# Varying a minibinder against Arabidopsis LEA14

The starting design is an 88-residue minibinder that lays two helices against LEA14, a probable desiccation-related protein from Arabidopsis thaliana. Every structure and binding outcome here is computed rather than measured.

The target sequence: MASLLDKAKDFVADKLTAIPKPEGSVTDVDLKDVNRDSVEYLAKVSVTNPYSHSIPICEISFTFHSAGREIGKGKIPDPGSLKAKDMTALDIPVVVPYSILFNLARDVGVDWDIDYELQIGLTIDLPVVGEFTIPISSKGEIKLPTFKDFF

The starting binder: NNAAEERRRNLRLLAVARRVLNQLKFYIIIAEIETSGLQDALAEHPGEYRREKLEAIRFYQDETAEAERLVAEVEILIAMTIAKLRAQ

The predicted pose of the binder on its target:
């Protein structure tokens, strides 16, 4: 029982170490809209497909965190395929309530440099395994538009 | 006590087994994606690197068969561990 699990662990560790994984990162954040209760940002995210065939995607999901707090999330239903051996640029609207934005401001100071964590879920549906979500995790720093950009 | 220790061990075992199951499924998906790419390349350019591509397809098919065998065994382990936890 435990030795079977150890064999399975060793198999996947050996194989997955050599396999490139899809990667994602935030390349830019623009101010899209300023509303009564929230700010809408447009996060520009790059996702790579390192494989020799397109990946047919049912859904792409995103969740952003900073300082342990979720700052936004979203989904792109039926985005098509990720082109083989290429990068796909995605524009993701992220709506941030002012309450969350003000909490971030207390944590980061006047320059609005935030540390972010981005979780991306690539959901596919293939006959061999059914529906499966490929997780991608990314960390970085990004400068949010200042409060002057909101007005 | 011994029962509480066994329960904690089974919960840890279940968590690891589920993670390994997902990793096995991920590998199977990658092998299928790469096989599809090789098959498309053979269909489009039948004479280019034919032997190498056929060998790579066989490699991924063999890897997928082994991974699927391990999936079945890990799924049984998960079911047995859940049954033990429900009996406690």
């Amino acid at each position: 029982m435990a030795s079977l699990l150890d064999k399975a662990k060793d198999f996947v560790a050996d194989k997955l170490t050599a396999i490139p994984k899809p990667e994602g990162s935030v390349t830019d954040v623009d101010l899209k809209d300023v509303n009564r209760d929230s700010v809408e940002y447009l996060a520009k995210v790059s996702v790579t497909n390192p494989y020799s065939h397109s990946i047919p995607i049912c859904e792409i999901s995103f969740t952003f965190h900073s300082a342990g707090r979720e700052i936004g999330k979203g989904k792109i239903p039926d985005p098509g395929s990720l082109k083989a051996k290429d990068m796909t640029a995605l524009d993701i609207p992220v709506v941030v309530p002012y309450s969350i934005l003000f909490n971030l401001a207390r944590d980061v100071g006047v320059d609005w440099d935030i540390d972010y964590e981005l979780q991306i879920g690539l959901t596919i549906d293939l006959p061999v395994v059914g529906e499966f979500t490929i997780p991608i995790s990314s960390k970085g720093e990004i400068k949010l538009p200042t409060f002057k950009d909101f007005f | 006590n011994n029962a509480a220790e066994e329960r904690r061990r089974n919960l840890r075992l279940l968590a690891v087994a589920r993670r390994v199951l997902n990793q096995l499924k991920f590998y199977i998906i990658i092998a299928e994606i790469e096989t599809s790419g090789l098959q498309d390349a053979l269909a489009e350019h039948p004479g280019e690197y034919r032997r190498e591509k056929l060998e790579a397809i066989r490699f991924y098919q063999d890897e997928t068969a082994e991974a699927e065998r391990l999936v079945a065994e890990v799924e049984i382990l998960i079911a047995m561990t859940i049954a033990k936890l429900r009996a406690q």

Binder helix 1 runs along the target's N-terminal helix, then reaches a loop around target Y51 and a hydrophobic strand region spanning target I124 to P135. Binder helix 2 flanks the same N-terminal stretch, from target M1 to K15. Each trial modifies the working design, the best variant so far.

## Trial 1: N22F, I33L, E73G

Is this binder improved by N22F, I33L and E73G? It appears not; predicted binding worsens. The new F22 ring reaches target F132 and P135, but L33 trades target Y51 and H53 for P56, and G73 nearly lets go of target L4. Hydrogen bonds to the target loop also rearrange, so disruption there may outweigh the added ring.

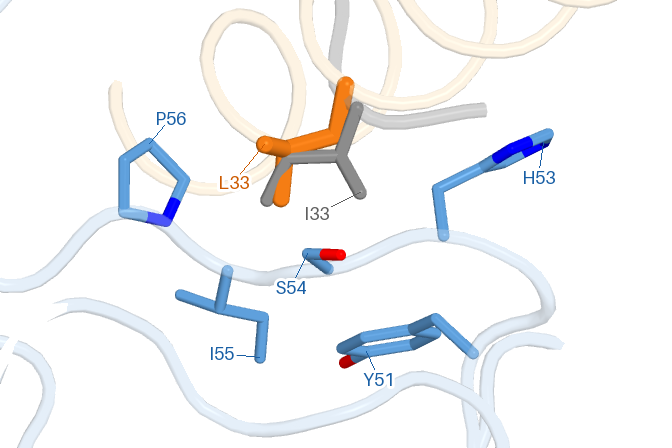
I33L beside target Y51, H53, I55 and P56, with the old side chain gray, the new one orange and target residues blue. In every panel, a dashed line is a polar contact in that particular model; the text goes by what most predictions agree on, which may be fewer bonds.

## Trial 2: F26Y, I33L, S36A

Would I regret ordering F26Y, I33L and S36A? Probably; predicted binding looks worse, with some doubt. All three positions keep their partners, and Y26 adds a hydrogen bond to target Y51. Binder L24 loses target V12, but the contacts offer no clear explanation.

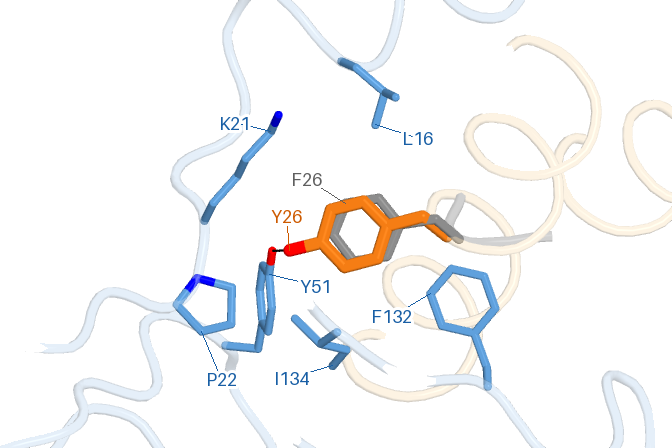
F26Y among target L16, K21, Y51, F132 and I134.

## Trial 3: L24M, F26V, E34T, A67G

Would L24M, F26V, E34T and A67G make the binder better? Probably not; it looks far worse, with no reliable predicted placement. Valine is likely too short to span target L16 and F132 as F26 does, and glycine may loosen helix 2 beside target F11. The other substitutions alter side chains facing target V12 and S52, so the cause stays open.

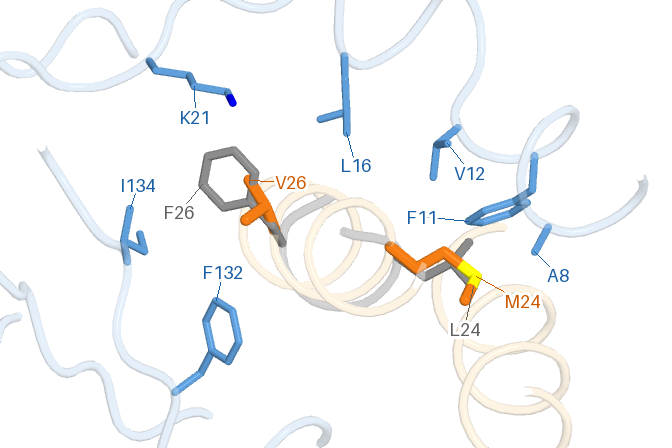
F26V and L24M with target F11, V12, L16, F132 and I134.

## Trial 4: N22F, I28F, I29M, I33S

Would N22F, I28F, I29M and I33S strengthen the grip? No, the modelled grip weakens. F22 meets target V129 and F132, but F28 loses target V129, and M29 exchanges target I124 and F132 for Y51 and P127. Small, polar S33 hydrogen-bonds to target S52, which may poorly replace isoleucine's packing against that loop.

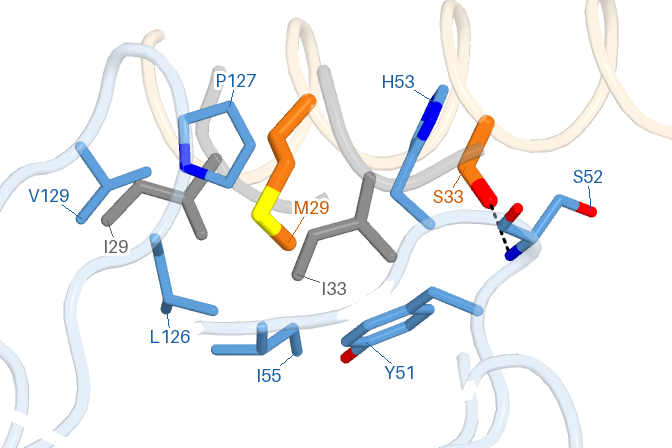
I29M and I33S near target Y51, S52, L126 and V129.

## Trial 5: Q23E, Y27I, G37L

Do Q23E, Y27I and G37L undermine the working design? Yes, severely; the prediction finds no convincing complex. Y27 ordinarily covers target F11, K15, L16 and I19, a reach isoleucine probably lacks. E23 also brings charge toward nonpolar target V12 and L16, while L37 adds bulk near target S52 and H53.

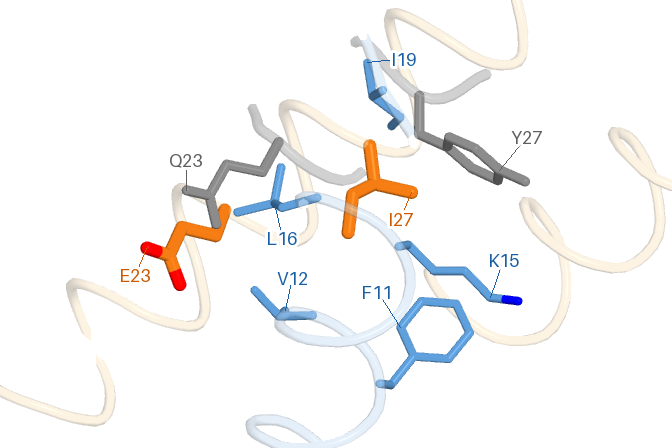
Y27I and Q23E alongside target F11, V12, K15, L16 and I19.

## Trial 6: Q23F, L24Y, E73M, V74Y

Is the binder improved by Q23F, L24Y, E73M and V74Y? It appears not; predicted binding is far worse, and the placement is uncertain. The original residues all face the target's N-terminal helix, from L4 to L16. Three new aromatic rings may be more than this seam can hold.

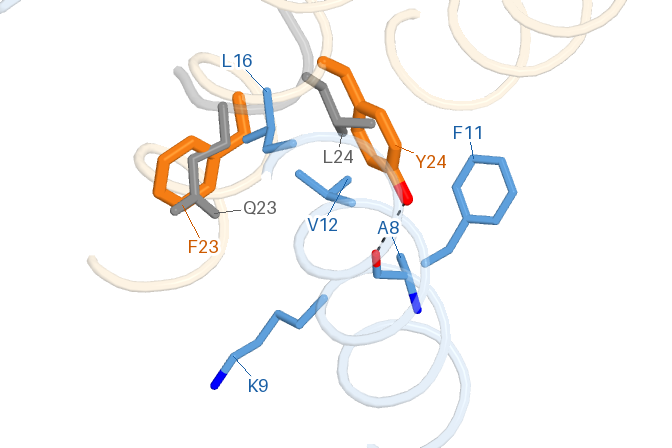
L24Y and Q23F with target A8, F11, V12 and L16.

## Trial 7: F26W, E34F, E73L

Are F26W, E34F and E73L an order I'd regret? Probably; computed binding falls sharply, leaving no trustworthy pose. Tryptophan may crowd the space F26 fills between target L16 and F132, and F34 cannot make glutamate's hydrogen bond to target S52. The effect of L73, by target L4, cannot be separated out.

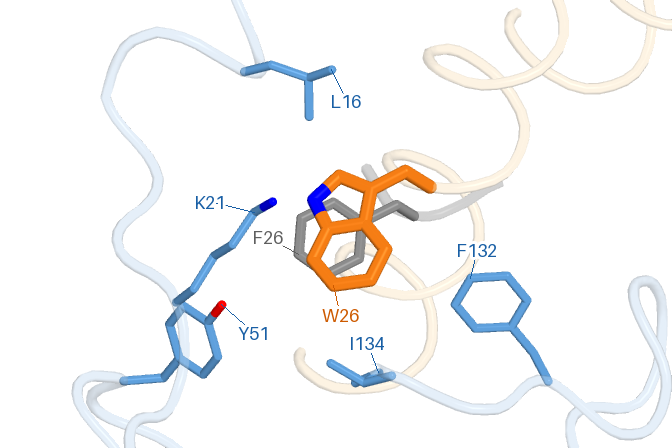
F26W amid target L16, K21, Y51, F132 and I134.

## Trial 8: I30V, R58Q

Would I30V and R58Q make the binder better? Probably not; the prediction is far worse. The shorter V30 still touches target I19 and Y51, though binder K25, F26 and Y27 lose target F132, I134 and I19 respectively. Position 58 has no lasting target contact before or after, and the contacts don't reveal which substitution causes so large a drop.

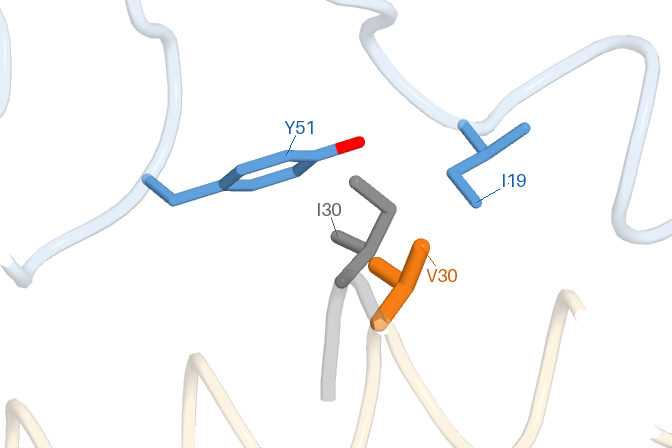
I30V next to target I19 and Y51.

## Trial 9: F26Y, I30M, E63N, M80E

Would F26Y, I30M, E63N and M80E tighten the binder's hold? No, it is predicted to be much weaker. M30 extends to target L126, but Y26 loses target K21 and I134, neutral N63 gives up the salt bridge to target K15, and E80 leaves target M1. Neighboring binder residues also shed strand contacts, perhaps because methionine's length shifts helix 1.

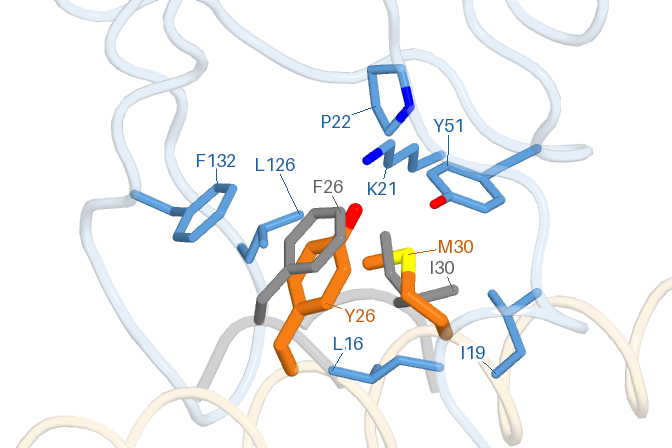
F26Y and I30M with target L16, I19, Y51, L126 and F132.

## Trial 10: I30E, L70F, E73L

Do I30E, L70F and E73L undercut what the working design does well? Yes, badly; no dependable complex is predicted. Putting a carboxylate where I30 meets target I19 and Y51 is likely costly. On helix 2, F70 may crowd target A8 and F11, while L73 removes a charge beside target L4.

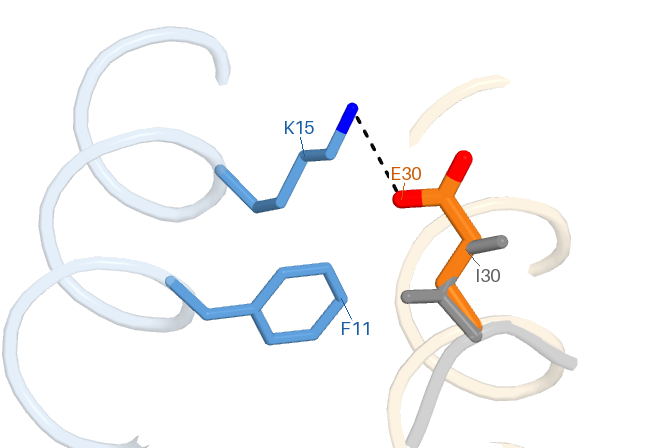
I30E, with the old binder laid onto the new pose and target F11 and K15 drawn.

## Trial 11: F26Y, I30V, I33L, L77M

Is this binder improved by F26Y, I30V, I33L and L77M? It appears so; predicted binding improves, and this becomes the working design. Y26 trades target K21 for P135, V30 keeps target I19 and Y51, and L33 holds target Y51 and H53 while losing I55. Flexible M77 adds target L4 to M1 and L5.

The first three substitutions each appeared in a losing variant. That could point to M77 or to a better joint fit along helix 1, but nothing isolates either.

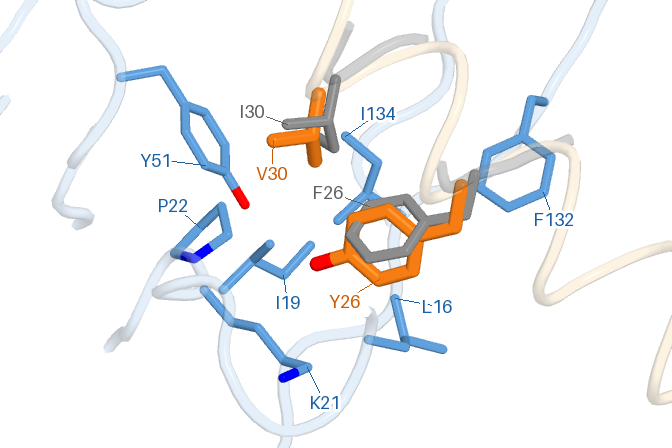
F26Y and I30V among target L16, I19, Y51, F132 and I134.

## Trial 12: A17L, N22F, V74I

Would I regret ordering A17L, N22F and V74I? Not really; predicted binding is about the same, and the working design stays. L17 still meets target L5, F22 adds target P135, and I74 settles against target A8. Binder V20 loses target L5 and K9, however, so the extra bulk may just redistribute packing.

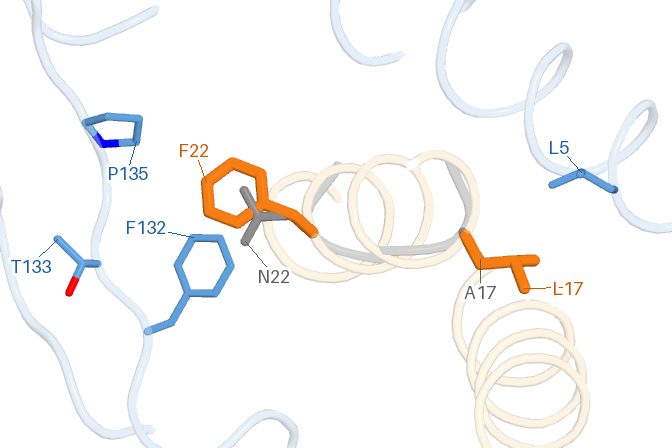
N22F and A17L with target L5, F132 and P135.

## Trial 13: I28M, E73G

Would I28M and E73G make the binder better? Probably, yes; the predicted gain is slight, and both are carried forward. M28 keeps target V129 but releases V128, while G73 only grazes target L4. The benefit may be indirect, since binder Y26 regains target K21 and binder E32 reaches target L126.

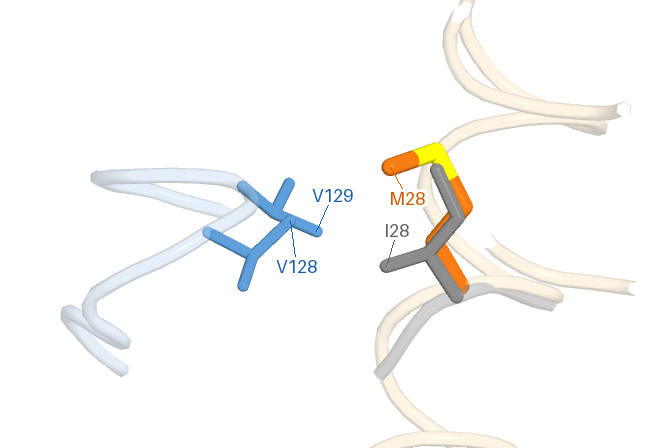
I28M beside target V128 and V129.

## Trial 14: N22F, I29V, E32L

Would N22F, I29V and E32L strengthen the grip? No, modelled binding stays roughly level, and none is kept. The smaller V29 retains target I124, L126, V129 and F132, suggesting that valine also fits this patch. F22 again adds target P135, while L32 loses glutamate's contacts with target L126 and V128 despite being more hydrophobic.

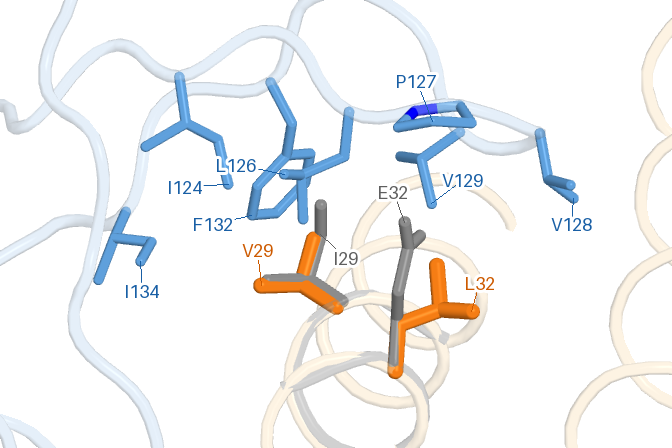
I29V and E32L near target I124, L126, V128, V129 and F132.

## Trial 15: V20Q, E34K, V74F, M80F

Do V20Q, E34K, V74F and M80F undermine the working design? Yes, predicted binding drops steeply. Polar Q20 loses target A8 and K9, and K34 gives up both target Y51 and the hydrogen bond to target S52. F80 leaves target M1. F74 gains packing against target L4, L5 and A8, possibly at helix 1's expense.

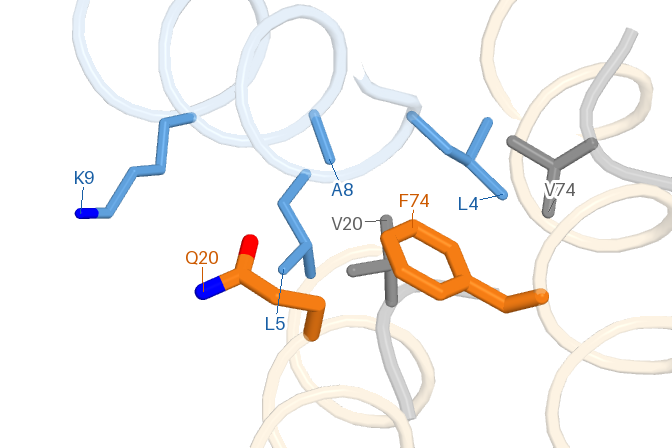
V20Q and V74F with target L4, L5, A8 and K9.

## Trial 16: A17L, E32Q, M77L

Is the binder improved by A17L, E32Q and M77L? It appears not; the prediction hardly moves, so the working design stands. Q32 adds a hydrogen bond to the backbone of target V128, but L77 loses target L5. L17 stays on target L5 while binder V20 again loses target L5 and K9, so gains and losses may cancel.

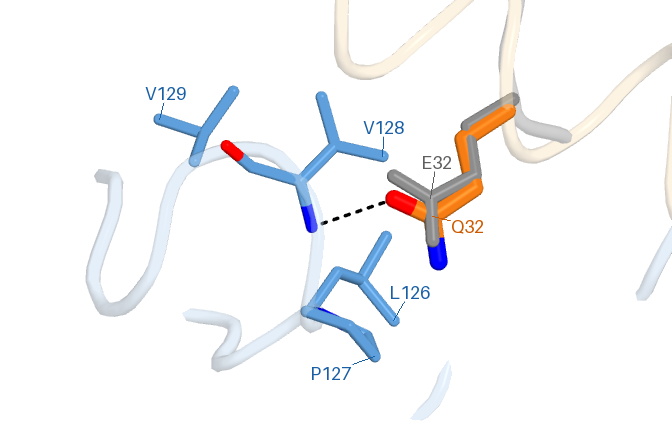
E32Q beside target L126, P127, V128 and V129.

## Trial 17: E32Q, M77L

Would I regret ordering just E32Q and M77L? Not really; computed binding is essentially unchanged, and neither is adopted. Q32 swaps packing on target L126 and V128 for a hydrogen bond to the backbone of target P127. L77 keeps only target L5, and the flat outcome suggests methionine is not essential here.

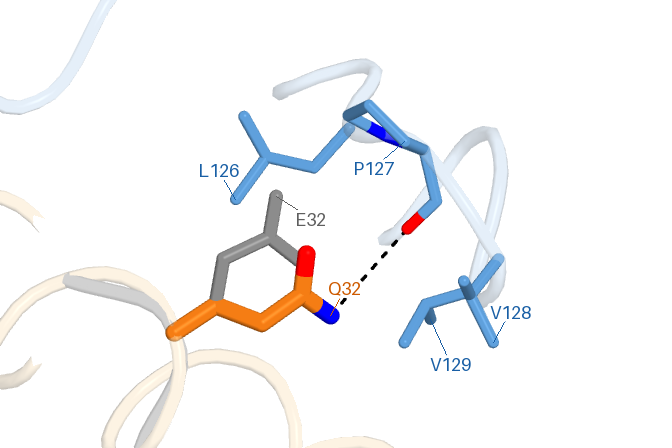
E32Q with the target stretch from L126 to V129.

## Trial 18: E32A, S36A, E63N

Would E32A, S36A and E63N make the binder better? Probably, yes; predicted binding edges up, and all three join the working design. A32 largely withdraws from target L126 and V128, A36 keeps target H53, and N63 stays against target F11 and K15 without the salt bridge. Binder Y27 and M28 pick up target L16 and V128 respectively. Alanine's preference for helices may also help.

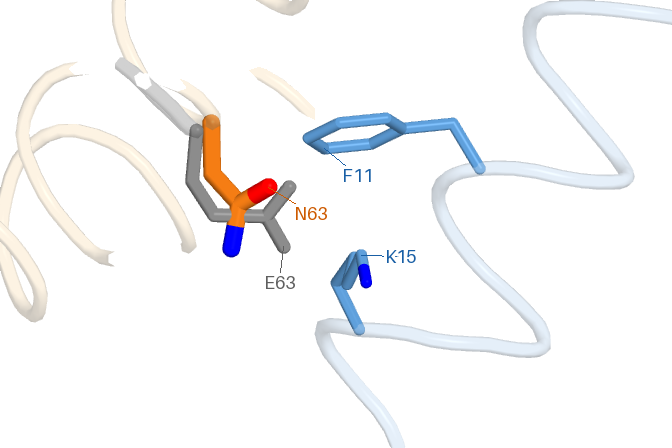
E63N next to target F11 and K15.

## Trial 19: N22Y, D40E

Would N22Y and D40E strengthen the binder's hold? No, predicted binding stays about where it was, and both are left out. Y22 keeps target F132 and hydrogen-bonds to the backbone of target T133, while the longer E40 bonds to target H53. Binder Y26 loses target P135, and the new bonds may gain little over bonds to water.

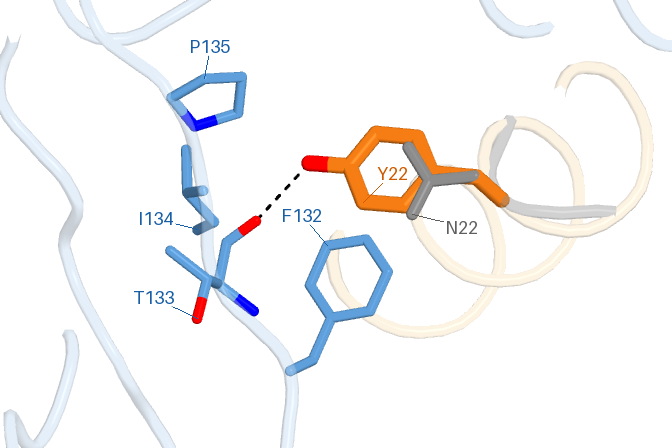
N22Y alongside target F132, T133, I134 and P135.

## The final design

The best variant comes from trial 18 and is predicted to bind far better than the start, with a confidently modelled interface. It carries F26Y, I28M, I30V, E32A, I33L, S36A, E63N, E73G and L77M.

Its sequence: NNAAEERRRNLRLLAVARRVLNQLKYYMIVAALETAGLQDALAEHPGEYRREKLEAIRFYQDNTAEAERLVAGVEIMIAMTIAKLRAQ

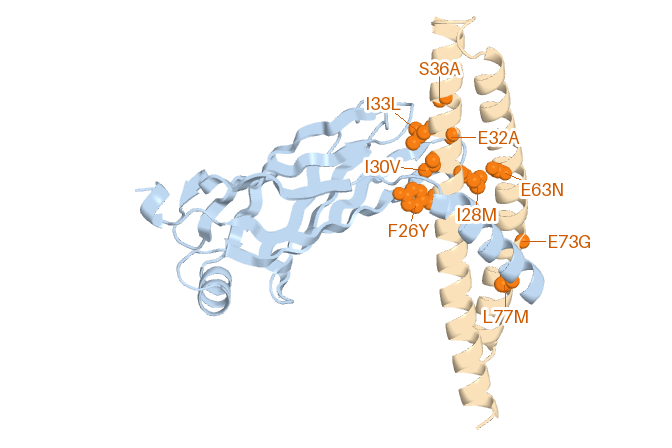
The final complex, with the target pale blue, the binder pale orange and side chains that differ from the start as orange spheres.

## What LEA14 wants from a binder

The predictions favor a largely hydrophobic face on helix 1, centered on two rings. Binder Y26 bridges target L16 and the strand at F132 to P135, and binder Y27 covers target F11, K15 and L16. Around them, they favor aliphatic side chains: V20 and L24 against the target helix, M28 and isoleucine or valine at 29 near target V129, and V30 with L33 at target Y51. Binder E34 supplies hydrogen bonds to target S52.

On helix 2, the favored designs keep A67 and L70 against target F11, and methionine or leucine at 77 near the target's N-terminus. The salt bridge to target K15 appears dispensable, and variants with extra hydrogen bonds from binder positions 22, 32 or 40 show no predicted gain.

The predictions disfavor variants with valine or tryptophan at binder position 26, no ring at 27, charge at 23 or 30, a replacement for E34, or new rings at 23, 24, 70 or 74. Because substitutions came in groups, these preferences depend on context: Y26, V30 and L33 each appear in both better and worse designs.